The target is the HTH-type transcriptional regulator XapR from Companilactobacillus bobalius.

Target sequence (residues cited without a prefix): MELRVLRYFQAVASELNFSRAAEKLHVSQPTISRQLKDLEDEVGVTLIKRGGRSIELTSEGEYFSNQVNQILALTDKTLDNM

Starting antibody Fv (heavy chain H: and light chain L:, each numbered sequentially): VH: QVQLQESGPGLVKPSETLSLTCTVSGGFNVFFGQIYGWIRQPPGKGLEWIGSIDTSGITNYNPSLKSRVTISVDTSKNQFSLKMNSMTAADTAVYYCARINILVPGKKSDRRDHYPAYWGQGTLVTVSS VL: QSALTQPPSVSGAPGQRVAISCTGSSANIGAGYAVHWYQQLPRTAPKLLIYGNDERRSGVPDRFSGSQSGTSASLVITGLQPEDEADYFCQSNDFILKAIVFGTGTKVTVL

All structures and outcomes described here are computed predictions and have not been verified by measurement.

## Round 1: H:L103Y

H:L103Y probably improves binding relative to the starting design, and the variant becomes the running best. Leucine and tyrosine at this CDR-H3 position both only graze T46. Elsewhere, H:R112 gains a hydrogen bond to S59, while H:F32 loses packing against V43, V45 and E60. These mixed changes do not clearly explain the gain.

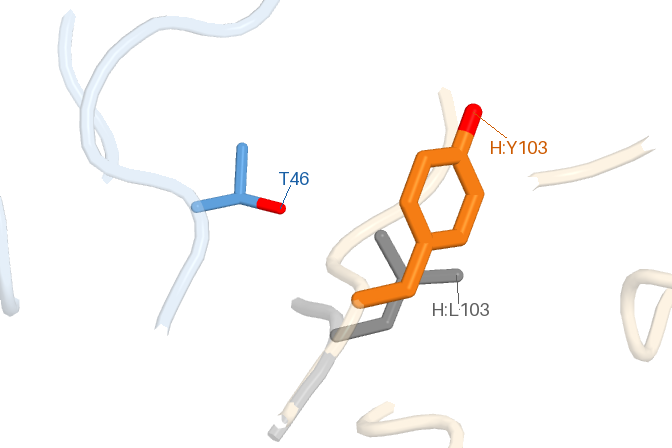
H:L103Y beside T46, with the old side chain in gray, the new one in orange and the target in blue. The close-ups each come from a single predicted structure, whose polar contacts are dashed; the text goes by what most predictions agree on, which may be fewer bonds.

## Round 2: H:I102Y and H:Y118F

For the H:I102Y/H:Y118F variant, predicted affinity falls sharply relative to the running best, and neither substitution is kept. In CDR-H3, H:I102 pairs its backbone with those of G44 and T46 and rests against V45, while H:Y118 hydrogen-bonds to D41. The variant cannot be placed reliably on the target, so its contacts are unknown. Added bulk at H:102 or the missing hydroxyl at H:118 could be responsible.

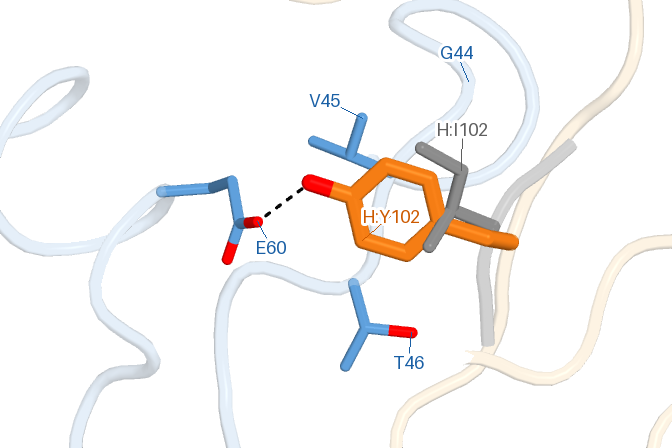
H:I102Y with target residues G44, V45, T46 and E60.

## Round 3: H:R99A and H:R112A

H:R99A with H:R112A is predicted to bind far more weakly than the running best, so both CDR-H3 arginines stay. H:R99 hydrogen-bonds to the backbone of D41 and E42, and H:R112 bonds to S59 and forms a salt bridge with E60. Alanine side chains can do none of this, which may be why no dependable binding mode emerges. The two losses are not separated here.

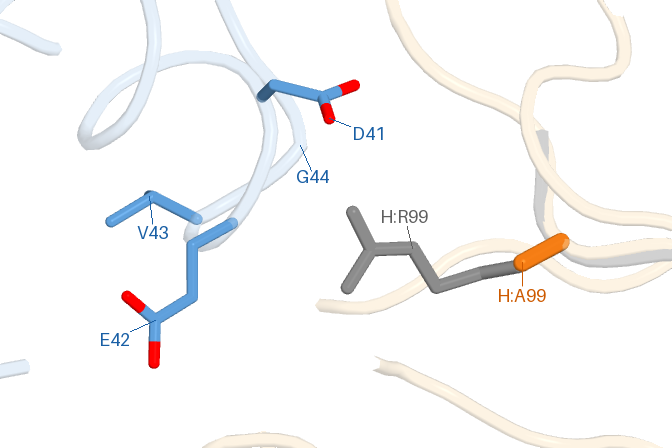
H:R99A, laid onto the earlier design's pose, with target residues D41, E42, V43 and G44.

## Round 4: H:G106S and H:K108D

With H:G106S and H:K108D on the binder, modelled binding goes up against the running best, and both are carried forward. In CDR-H3, H:G106 only brushes K49, whereas serine hydrogen-bonds to the backbone of R50 and G51 and sits against G51. H:F31 also gains packing with F64. Neither lysine nor aspartate at H:108 holds a steady contact. Anchoring of the target loop by serine is a plausible cause, although the charge reversal may contribute.

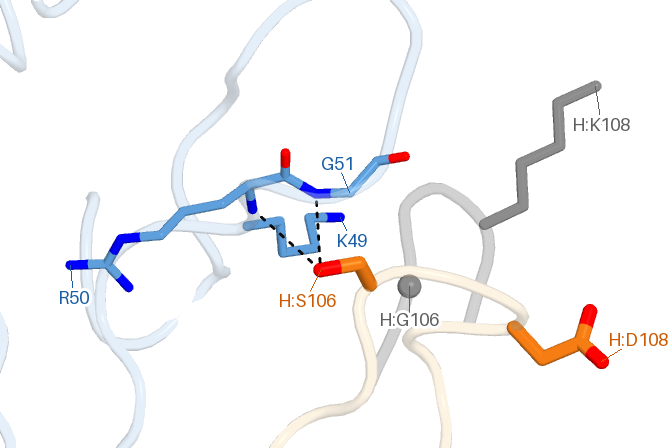
H:G106S and H:K108D with target residues K49, R50 and G51.

## Round 5: H:G33P, H:V104I and L:F95A

Together, H:G33P, H:V104I and L:F95A probably improve binding, and all three join the running best. Like valine, H:I104 makes a backbone hydrogen bond to T46 and packs against T46 and T58, but its extra carbon may fill the space better. H:33 in CDR-H1 and L:95 in CDR-L3 have no lasting target contact before or after. Proline may stiffen CDR-H1, where H:F31 gains a backbone hydrogen bond to Y63. No single substitution can be credited.

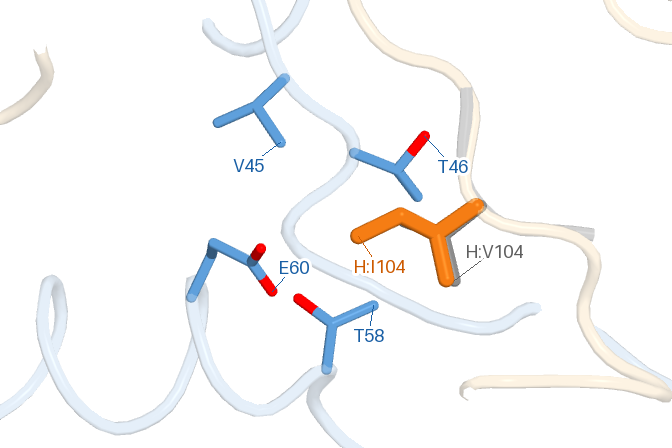
H:V104I with target residues V45, T46, T58 and E60.

## Round 6: H:I104V and L:S58E

For the H:I104V/L:S58E variant, computed affinity falls, leaving the running best unchanged. Valine retains the contacts with T46 and T58. In CDR-L2, L:S58 lies at the fringe of D38, and glutamate puts a negative charge close to that aspartate. H:N29 gains packing with V43, while H:S109 loses it with K49. Charge repulsion, the smaller side chain at H:104, or both could explain the decline.

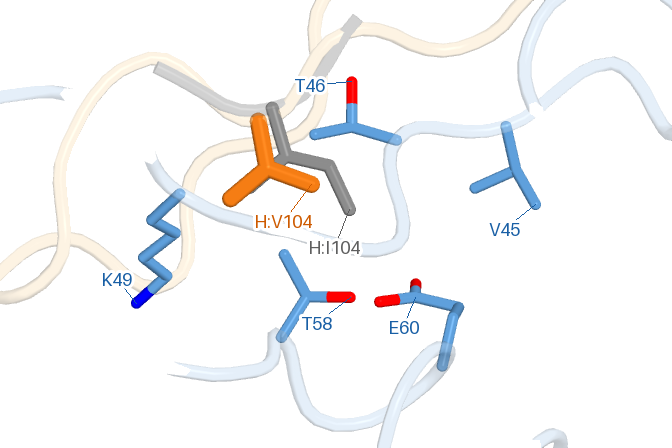
H:I104V with target residues V45, T46, K49, T58 and E60.

## Round 7: H:I102Y, H:Y118R and L:Y51D

Against the running best, the combination of H:I102Y, H:Y118R and L:Y51D is predicted to be far weaker, and it is dropped. H:Y102 preserves the backbone pairing and also reaches E60, and the framework residue L:D51 forms a salt bridge with K37. However, H:R118 loses the tyrosine's hold on D41. Three hydrogen bonds involving backbone also disappear: H:F31 to Y63, H:N101 to D41 and H:I104 to T46. The new contacts, including those of H:Y103 and H:Y115 with T46, apparently fail to compensate.

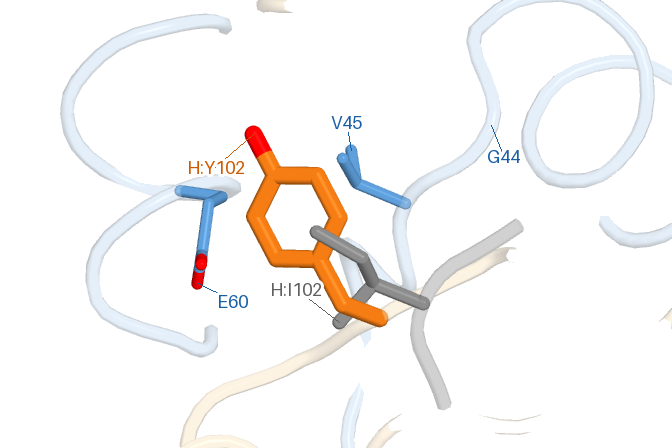
H:I102Y with target residues G44, V45 and E60.

## Round 8: H:I104S

With H:I104S on the binder, predicted binding is far down on the running best, and isoleucine stays. Serine keeps the backbone bond to T46 and the contact with T58, and adds a hydrogen bond to E60, but no longer packs against T46. Further along CDR-H3, the contacts of H:S106 with R50, H:S109 with K49 and H:R112 with S59 are lost. This suggests that nonpolar bulk at H:104 helps seat the loop and is worth more than an added polar bond.

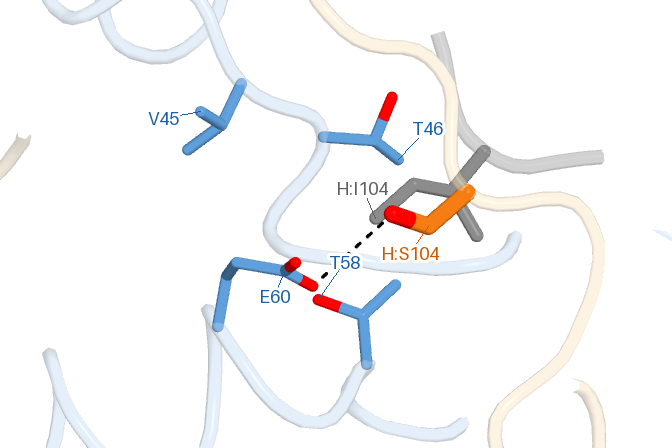
H:I104S with target residues V45, T46, T58 and E60.

## Round 9: H:F31Y and H:Y118M

H:F31Y with H:Y118M probably impairs binding severely, and the running best stands. H:F31 lies against M1, F64, Q67 and I71, a largely nonpolar patch. Tyrosine loses the Q67 contact and the backbone bond to Y63, perhaps because accommodating its hydroxyl shifts the residue. Methionine at H:118 gives up the hydrogen bond to D41 and hardly reaches that residue. Either change could dominate.

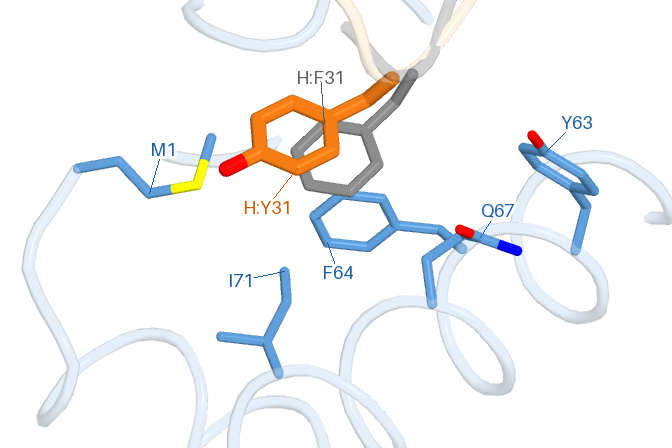
H:F31Y with target residues M1, Y63, F64, Q67 and I71.

## Round 10: H:R99F

For the H:R99F variant, expected affinity falls steeply relative to the running best, so arginine is retained. Phenylalanine cannot donate hydrogen bonds to the backbone of D41 and E42, and merely skims G44. Contacts with Y63, R50 and K49 are lost elsewhere. Arginine likely suits this site because backbone carbonyls near the end of a helix favor a positively charged donor.

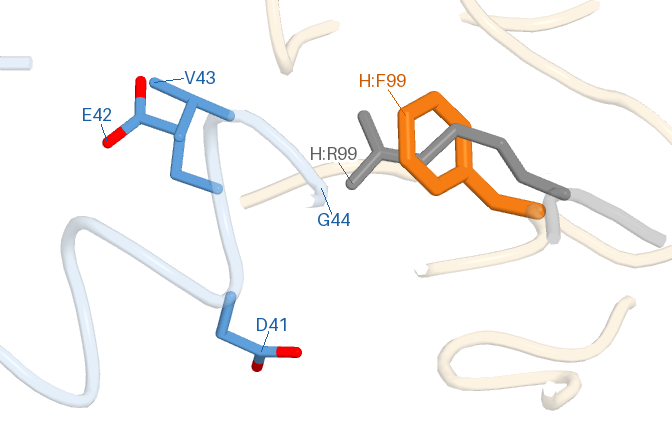
H:R99F with target residues D41, E42, V43 and G44.

## Round 11: H:N101D

H:N101D is modelled as much weaker than the running best and is not kept. The CDR-H3 asparagine hydrogen-bonds to both the side chain and the backbone of D41. Aspartate still lies against G44, but loses both bonds and brings a like charge next to D41. The bonds from H:R99 to E42, H:F31 to Y63 and H:S106 to R50 also go. Since the shape hardly changes, repulsion and the missing donor are the likely causes.

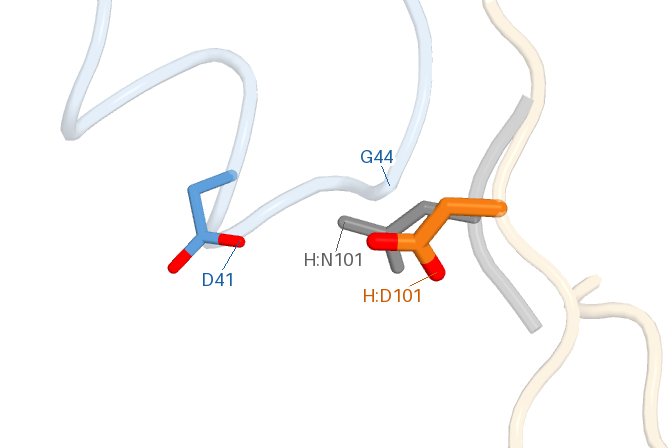
H:N101D with target residues D41 and G44.

## Round 12: H:I104T

With H:I104T on the binder, computed binding goes down, and the running best is retained. Threonine keeps the T46 and T58 contacts and adds one with K49, but H:N101 and H:S106 lose their bonds to the backbone of D41 and R50, respectively. The penalty is milder than for serine, consistent with threonine preserving the branched shape of isoleucine but only part of its nonpolar surface.

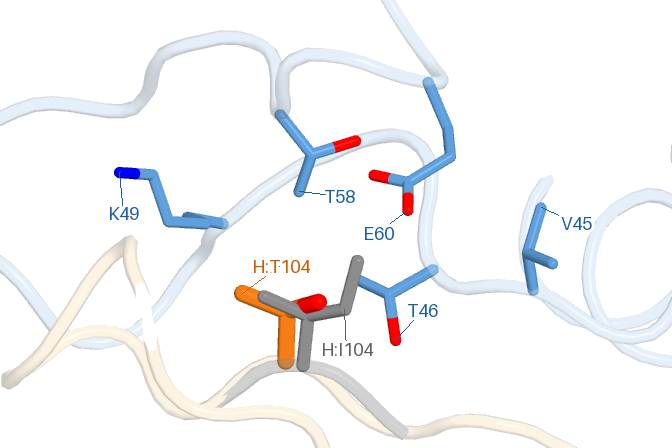
H:I104T with target residues V45, T46, K49, T58 and E60.

## Round 13: H:F31I and L:E55L

H:F31I with L:E55L probably impairs binding, and neither enters the running best. Isoleucine reaches only F64, giving up M1, Q67, I71 and the bond to Y63. In CDR-L2, leucine removes the salt bridge between L:E55 and K37. Although H:S106 gains packing with G51, the reduced coverage of the nonpolar patch and the lost charge pair are both plausible costs.

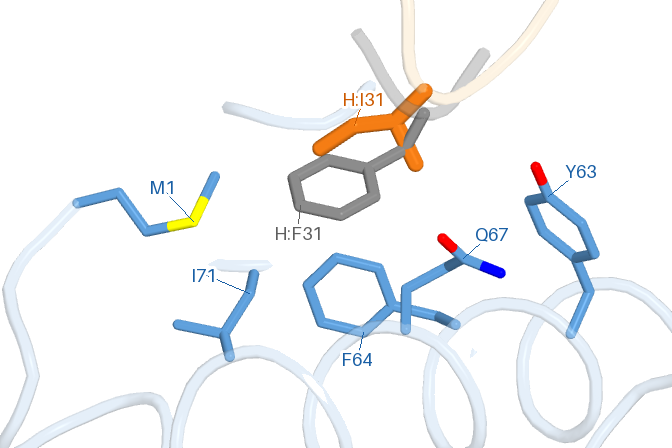
H:F31I with target residues M1, Y63, F64, Q67 and I71.

## Round 14: H:N29S and H:S106G

For the H:N29S/H:S106G variant, predicted affinity falls relative to the running best, and the pair is discarded. In CDR-H1, H:N29 has marginal contact with E42 and V43, which serine does not maintain. Glycine at H:106 loses the bond to the R50 backbone, while the H:F31 bond to Y63 and the H:S109 packing with K49 also vanish. This agrees with round 4 on a useful role for H:S106, though neither round isolates it.

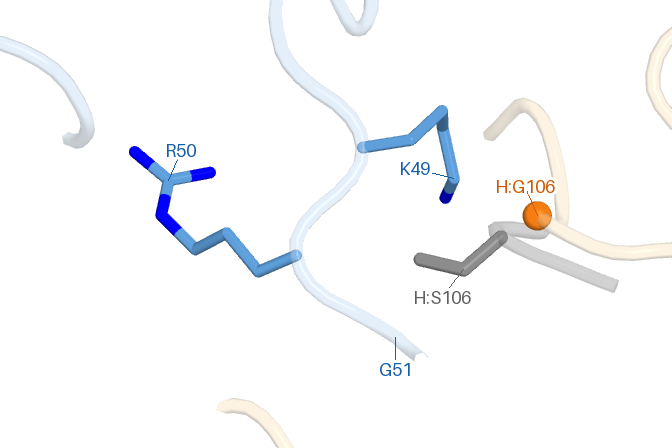
H:S106G with target residues K49, R50 and G51.

## Round 15: H:I102M and H:Y118R

H:I102M with H:Y118R is expected to bind more weakly than the running best and is not adopted. Methionine preserves the backbone pairing and the V45 contact. H:R118 replaces the tyrosine's hydrogen bond and packing at D41 with a salt bridge, while H:N101 loses its bond to the D41 backbone. The charge pair may be a poor replacement for that arrangement, or flexible methionine may support the paired strand less well than isoleucine.

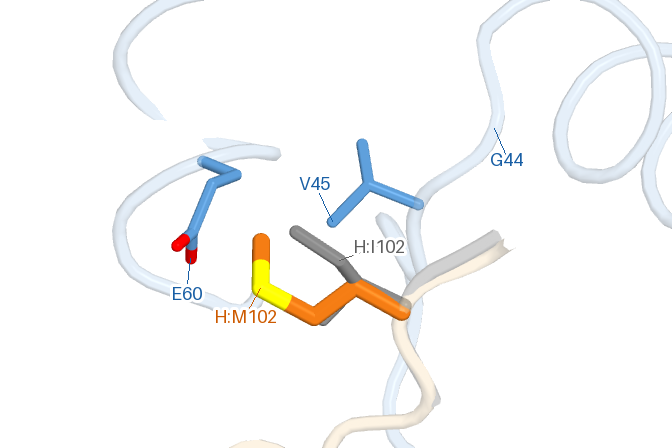
H:I102M with target residues G44, V45 and E60.

## Final design

The overall best is the round 5 design, which carries H:G33P, H:L103Y, H:V104I, H:G106S, H:K108D and L:F95A. It is predicted to bind far better than the starting design, and its interface is modelled with confidence.

Final sequence: VH: QVQLQESGPGLVKPSETLSLTCTVSGGFNVFFPQIYGWIRQPPGKGLEWIGSIDTSGITNYNPSLKSRVTISVDTSKNQFSLKMNSMTAADTAVYYCARINIYIPSKDSDRRDHYPAYWGQGTLVTVSS VL: QSALTQPPSVSGAPGQRVAISCTGSSANIGAGYAVHWYQQLPRTAPKLLIYGNDERRSGVPDRFSGSQSGTSASLVITGLQPEDEADYFCQSNDAILKAIVFGTGTKVTVL

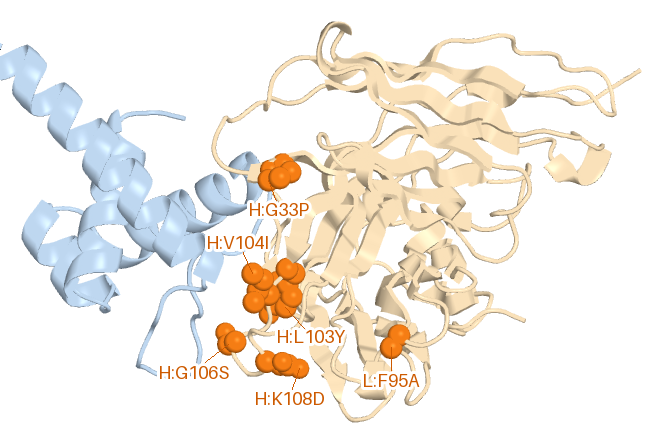
The final complex, with the target in pale blue, the binder in pale orange and the side chains that differ from the start as orange spheres.

## What the target wants from a binder

The predictions favor phenylalanine at H:31 against M1, F64, Q67 and I71. Beside it, H:F32, which is never varied, covers V43, V45, L47, E60, Y63 and F64. Along G44 to T46, they favor backbone hydrogen bonding supported by branched, nonpolar side chains, as in H:I102 and H:I104. A small hydroxyl side chain at H:106 appears to help hold the R50 backbone.

Around the acidic D41 and E42, the favored residues are the hydrogen-bond donors H:R99, H:N101 and H:Y118, with single substitutions supporting the first two. Salt bridges from H:R112 to E60, L:R57 to D41 and L:E55 to K37 complete the modelled interface.

The predictions argue most directly against phenylalanine at H:99, aspartate at H:101 and small polar residues at H:104. On the less direct evidence of combined substitutions, they also disfavor a negative charge near D38 and the replacements tried for H:F31, H:I102 and H:Y118. A new hydrogen bond or salt bridge is unlikely to help if existing backbone bonds are lost along with it.